# Side-chain preferences of a minibinder against a bacterial DUF4258 protein

The target, a bacterial DUF4258 domain-containing protein, had the sequence MAVRFHPHAQERMSERGATEDEVKATVQQGEQFAAKFGRTGFRRNFALDGEWRGRHYKTKQVEAYAAQEGTDWLVITVITRFF

The starting design, a 79-residue minibinder, had the sequence SNYYDRLAGMEADEIAVAYMISGDPEGARLFLRRVFRAMVRNGKSREKLIDAASFMVDMKMISKKDGEEVLKKYLRLVQ

Structure prediction before any mutation:
Amino acid sequence: MAVRFHPHAQERMSERGATEDEVKATVQQGEQFAAKFGRTGFRRNFALDGEWRGRHYKTKQVEAYAAQEGTDWLVITVITRFF
Amino acid sequence: SNYYDRLAGMEADEIAVAYMISGDPEGARLFLRRVFRAMVRNGKSREKLIDAASFMVDMKMISKKDGEEVLKKYLRLVQ
């Protein structure tokens, strides 16, 4: 199983502070849930205990939405939440 | 109305994700119309309407024909 990134997802990852390693871990080890239109969602919390854009947070949540391509996943977008 | 006002302030992919999770797949035209109505009400740019429709079309959540038809109707209302 490989995790690939749509160019859109790569742009969102940079803007929203999600690394490739975090998104791969989210797809491989995260909570999986069904989405519509043949998509699958993945969610995982990461300990941050650090700053994002000048504010301190304990946790970064990474949420990835992907389409299955054979045995692989194409990540189409990534959303982050900090808390 | 508060829901669609909140969606109108989101980025194109976030709007699409909201629909992807909870929307009725057969209701894509109505969903997009409601988002656009809220965008017009909230003074959003032409680019926001275009981005939202384009992303949903690209992600195969609405047909190109339907996306373009809804977009054409609402672009006339945005300066």

The target site combined a helical region bearing His8, Arg12, Glu15 and Arg16, a strand surface including Phe33, Ala35, Lys36, Arg39, Tyr65, Ile76, Thr77 and Ile79, and the loop residues His6 and Phe37. The binder faced it mainly with its second and fourth helices and their adjoining loops. All structures and effects on binding described here were computed, not measured. Each round applied substitutions to the best design so far, termed the template.

## The acidic patch and the flanking loops

The first round combined Glu11→Lys, Phe55→Leu and Met61→Phe, and predicted binding was far lower. In the template, binder Glu11 formed a salt bridge with target Arg16, while Phe55 and Met61 rested against the target's His8 and Phe37. The variant could not be placed reliably on the target. A lysine facing Arg16 may have been repelled, although it would also have removed the like-charge pairing with target Glu15, and the other substitutions could equally have been responsible.

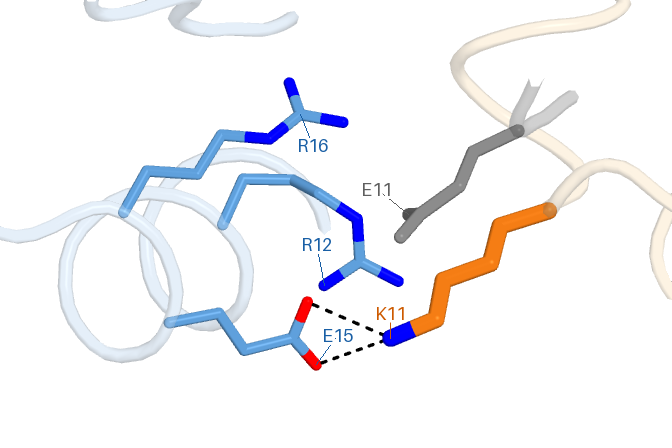
Glu11→Lys beside target Arg12, Glu15 and Arg16, with the old side chain in gray, the new one in orange and target residues in blue. Here and below, any dashes link polar atoms that lie close in one sampled model; only those that persist from model to model count as bonds in the text.

When Asp13→Asn, Ile21→Ala and Phe55→Met were introduced, the computed verdict was a severe impairment. Binder Asp13 had packed against target His8 and Thr77, hydrogen-bonded to Thr77 and paired with Arg16. The neutral asparagine instead lay against the target's Arg12 and bonded to the backbone of Val78. Ala21 and Met55 still reached target Tyr65 and His8, but contacts with target Ala35 and Lys36 disappeared elsewhere. Loss of the charge was a plausible contributor, though it was not tested alone.

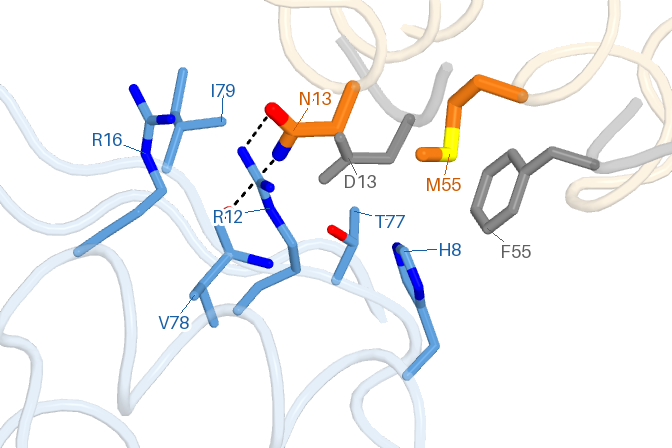
Asp13→Asn and Phe55→Met with target His8, Arg12, Arg16, Thr77, Val78 and Ile79.

Met20→Leu, Ser22→Arg and Asp24→Asn together gave what was likely a poorer binder than the template. Leu20 kept the backbone hydrogen bond to target Lys36 and the packing against Arg39, but exchanged the methionine's contacts with Ala35 and Tyr65 for Phe37. The binder loop also lost its contacts through Gly23 and Pro25. Adding a positive charge and removing a negative one near target Lys36 may have disfavored this loop, and the branched leucine may have fitted less well.

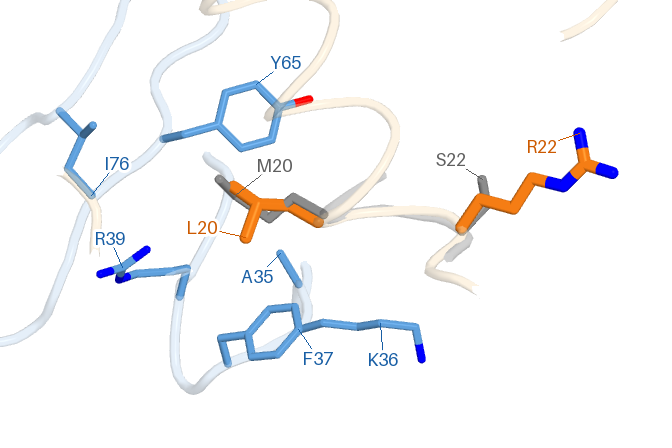
Met20→Leu and Ser22→Arg with target Ala35, Lys36, Phe37, Arg39, Tyr65 and Ile76.

In the variant carrying Glu11→Arg, Lys60→Arg and Met61→Pro, the modelled interaction was greatly weakened. No dependable binding arrangement emerged. A positive residue again replaced the partner of target Arg16, and proline could have distorted the binder loop that met target Phe37, which Lys60 had only grazed. As in the first round, positions 11 and 61 changed together, so their effects could not be separated.

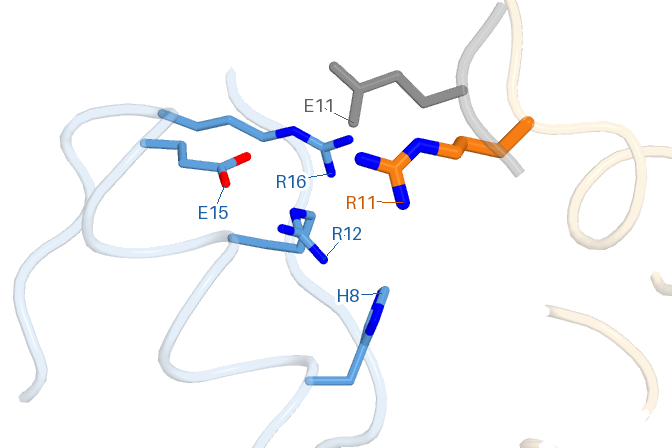
Glu11→Arg, overlaid on the template's pose, with target His8, Arg12, Glu15 and Arg16.

With Glu14→Asp, the binder was predicted to grip the target much less well. Glu14 had made only glancing contact with target Arg16 and Ile79. The shorter aspartate formed a salt bridge with Arg16, but binder Asp13 lost that partner and paired with target Arg12, while binder Val17 shifted from the target's Ile79 to Thr77. The new salt bridge thus appeared to come at the expense of a better seating of the second helix.

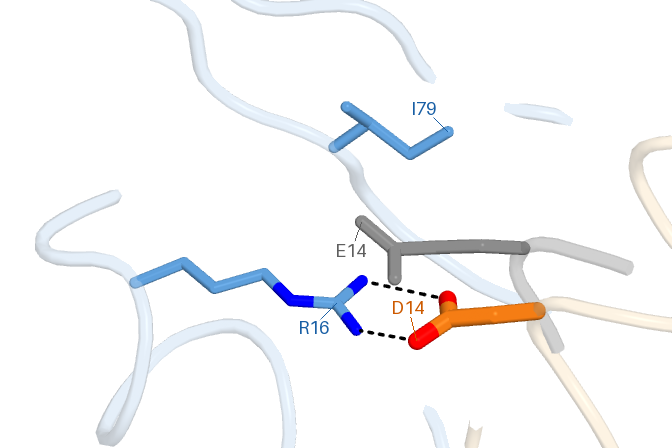
Glu14→Asp with target Arg16 and Ile79.

## Position 59 and the target histidines

For Met59→Phe, predicted binding was higher. The methionine, in the binder's fourth helix, had packed against target Ile76 and made a backbone hydrogen bond to Arg39. Phenylalanine preserved both and also reached target His6. A flat, rigid ring probably covered this histidine and aliphatic surface better than a slender, flexible chain. This variant became the template.

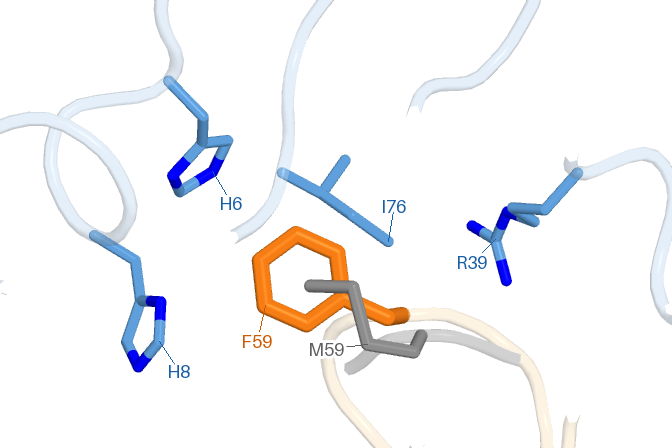
Met59→Phe with target His6, His8, Arg39 and Ile76.

Once Phe59→Tyr was introduced, the prediction was for impaired binding. Tyrosine retained the phenylalanine's contacts, added packing against target His8, and hydrogen-bonded to both His6 and His8. The contacts alone therefore did not explain the decline. One possibility was that the new bonds failed to repay the cost of removing the hydroxyl from water. Phe59 was kept.

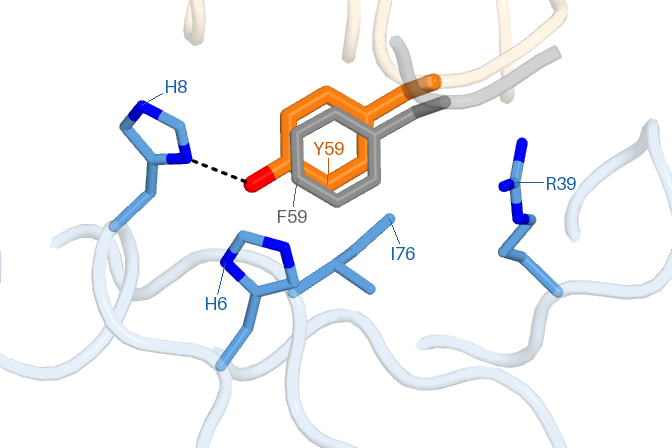
Phe59→Tyr with target His6, His8, Arg39 and Ile76.

## The second helix and its surroundings

Asp13→Ser, Val17→Leu and Pro25→Leu yielded what was likely a far poorer binder than the template. Its position on the target was left uncertain. Serine could not reproduce the salt bridge to target Arg16, and a larger residue at position 17 may have crowded target Tyr65 and Ile79. Replacing Pro25, which had lain against the target's Lys36 and Phe37, may also have loosened its loop.

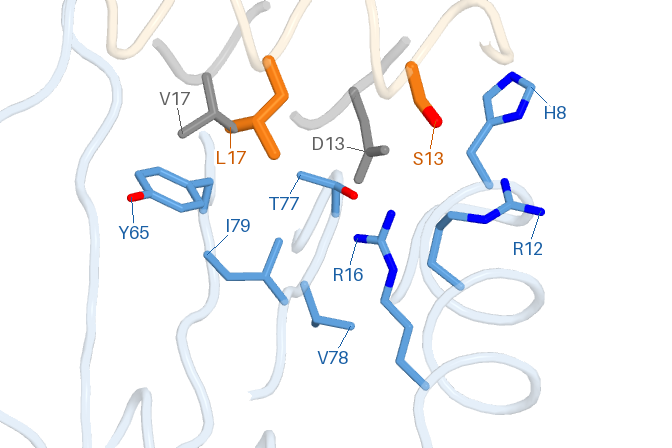
Asp13→Ser and Val17→Leu with target His8, Arg12, Arg16, Tyr65, Thr77, Val78 and Ile79.

In the Met39→Lys variant, the computed interaction was sharply weakened. Neither side chain at this position in the binder's third helix made a lasting target contact. Elsewhere, binder Asp13 gained packing against target Arg12, and binder Glu14 lost contact with target Ile79. These shifts hardly accounted for so large an effect, and the charge may instead have disturbed the packing of the binder's own helices.

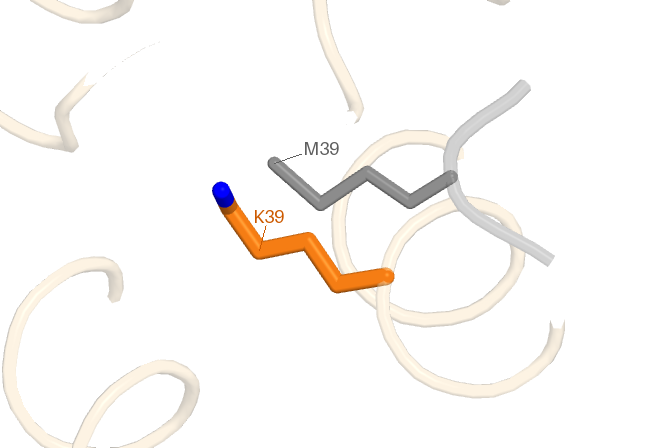
Met39→Lys in the binder, with no target residue near enough to be drawn.

With Val17→Ala, Tyr19→Phe and Phe59→Leu, the binder was expected to hold the target far less firmly. Ala17 still touched target Tyr65 but no longer Ile79, and Leu59 kept target Ile76 and the backbone bond to Arg39 but lost His6. Phe19 packed against target Phe37 as the tyrosine had. Binder Asp13 also lost its packing with target His8 and Thr77, and Met20 with Ala35. The result was consistent with smaller side chains leaving the interface underfilled.

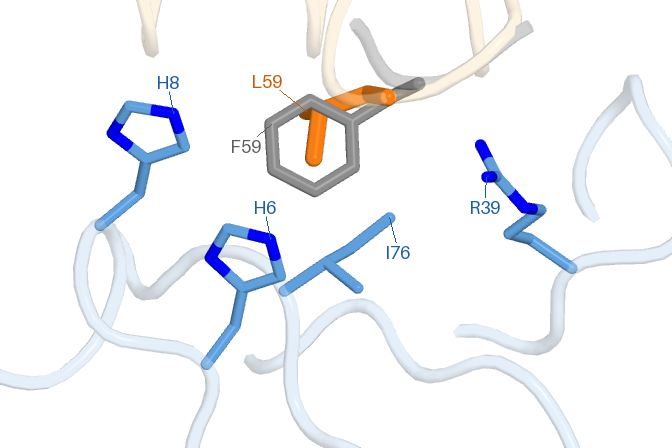
Phe59→Leu with target His6, His8, Arg39 and Ile76.

For Ser22→Gln, predicted binding was essentially steady. Both side chains merely brushed target Lys36. Binder Met20 lost packing against target Ala35 and Tyr65, and Ile21 against Tyr65, without evident cost, so not every modelled contact appeared decisive. The template retained Ser22.

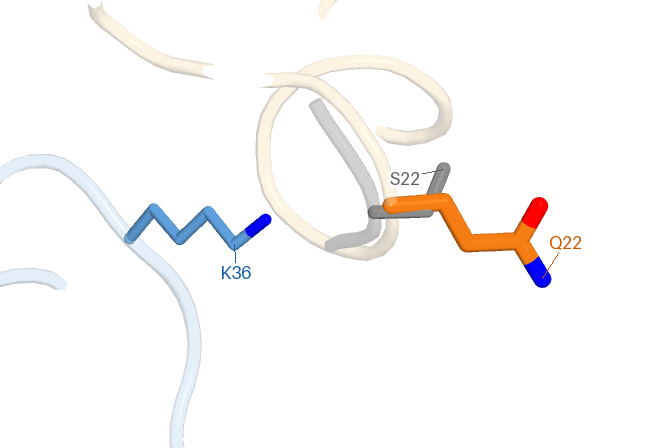
Ser22→Gln with target Lys36.

When Asp13→Asn, Tyr19→Glu and Phe55→Trp were introduced, the computed result was a marked impairment. No trustworthy complex was obtained. The substitutions removed the charge facing target Arg16, replaced the ring lying against target Phe37 with a carboxylate, and enlarged the side chain beside target His8. Any of these could have undermined the interface.

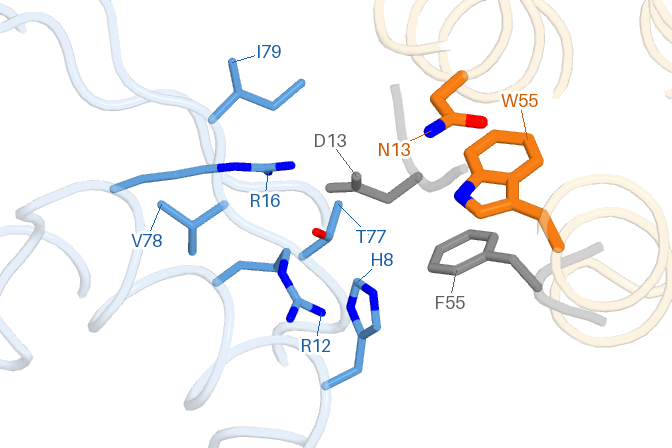
Asp13→Asn and Phe55→Trp, overlaid on the template's pose, with target His8, Arg12, Arg16, Thr77, Val78 and Ile79.

Ala16→Gly, Ile21→Leu and Arg29→Lys produced what was likely a better binder than the template. Ile21 had touched only target Tyr65, whereas leucine, which branches farther from the backbone, also reached Phe33 and Ala35. Binder Tyr19 and Ser22 gained contacts with target Lys36, and Phe59 with His8, although Met20 lost target Ala35 and Gly23 lost its bond to Lys36. Binder positions 16 and 29 had no persistent target contact before or after. The broader hydrophobic coverage by Leu21 was an attractive explanation, but it was not isolated, and all three substitutions were carried forward.

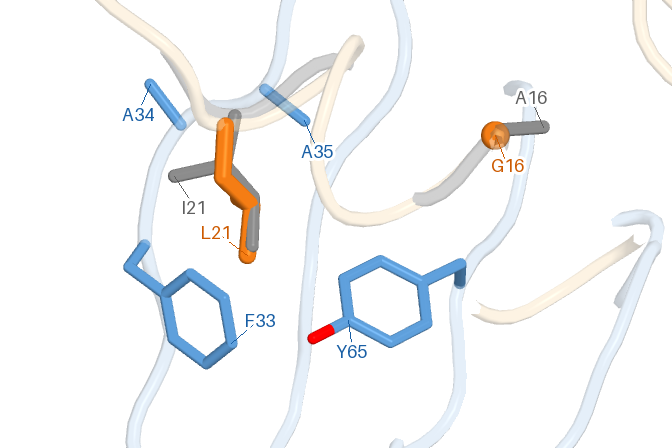
Ile21→Leu and Ala16→Gly with target Phe33, Ala34, Ala35 and Tyr65.

## Position 11 and the fourth helix

In the Glu11→Asp variant, the modelled interaction was preserved. Aspartate maintained the salt bridge with target Arg16 and no longer lay close to target Glu15. Relief of that like-charge pairing brought no clear benefit, suggesting that either acidic residue could serve here. Glu11 remained in the template.

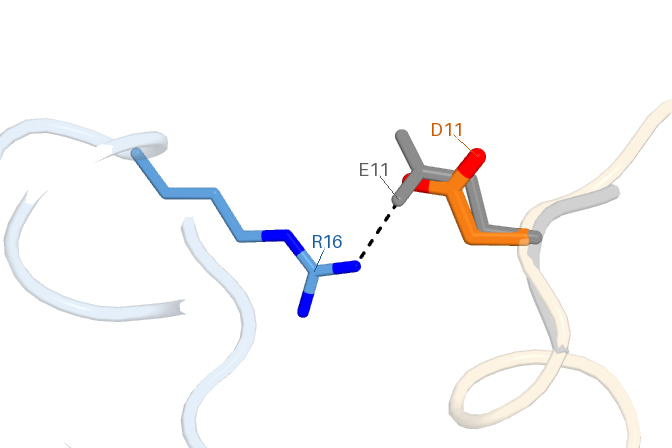
Glu11→Asp with target Arg16.

With Phe59→Arg, the predicted grip on the target was much worse. Arginine kept the backbone hydrogen bond to target Arg39 and the packing against Ile76, but lost both His6 and His8. It probably lacked the ring surface that suited the histidines, and it brought a positive charge close to target Arg39.

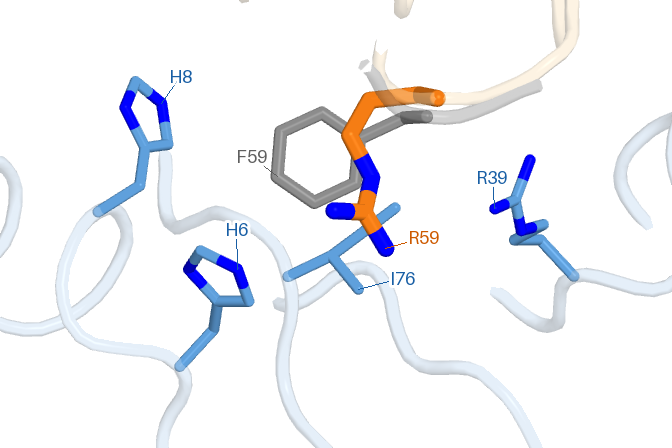
Phe59→Arg with target His6, His8, Arg39 and Ile76.

For Ala52→Val, computed binding was about the same. Neither residue engaged the target consistently, and new packing between binder Met20 and target Phe37 made no evident difference. The substitution was not retained.

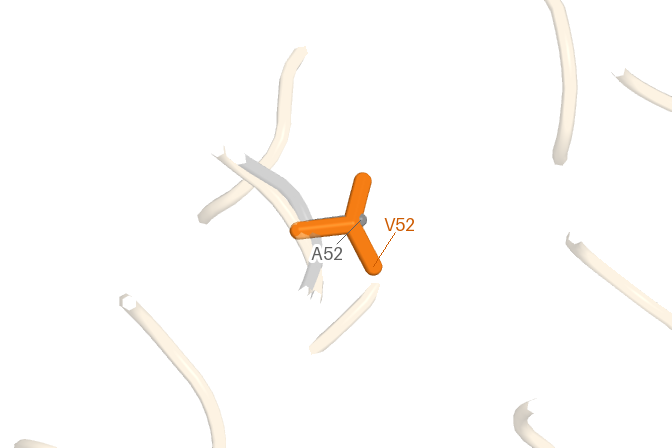
Ala52→Val in the binder, with no target residue near enough to be drawn.

## Requirements of the site

The best design overall carried Ala16→Gly, Ile21→Leu, Arg29→Lys and Met59→Phe. It had a confidently modelled interface and was predicted to bind far better than the starting design. Its sequence was SNYYDRLAGMEADEIGVAYMLSGDPEGAKLFLRRVFRAMVRNGKSREKLIDAASFMVDFKMISKKDGEEVLKKYLRLVQ

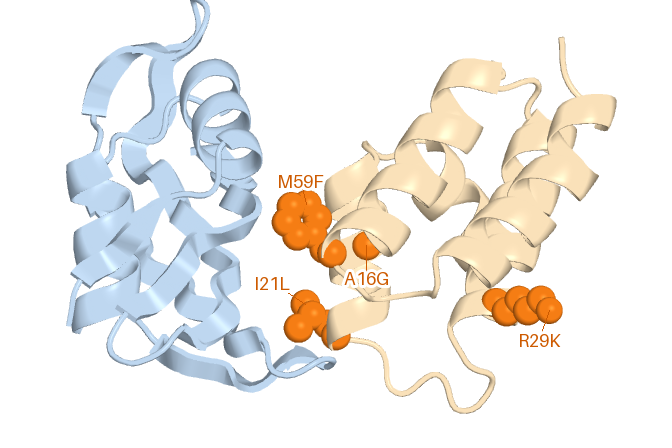
The final complex, with the target in pale blue, the binder in pale orange and the side chains that differ from the start as orange spheres.

The predictions favored an acidic patch facing target Arg16, with Glu or Asp at binder position 11, Asp at 13 and Glu at 14. Across the target's strands they favored hydrophobic coverage, with Val17 against Tyr65 and Ile79, Met20 against Arg39 and Tyr65, and Leu21 against Phe33, Ala35 and Tyr65. Binder Tyr19 and Met61 met target Phe37, and Phe55 met His8, although these hydrophobic and aromatic positions were varied only in combinations. The clearest preference was at position 59, where a nonpolar aromatic ring spanning target His6, His8 and Ile76 outperformed methionine, tyrosine and arginine.

Single substitutions argued against a hydroxyl or positive charge at binder position 59, a shorter acid at 14, and lysine in place of the binder's Met39. Combined substitutions suggested, less firmly, avoiding a positive residue at 11 or a neutral one at 13. An added hydrogen bond or salt bridge did not in itself improve predicted binding.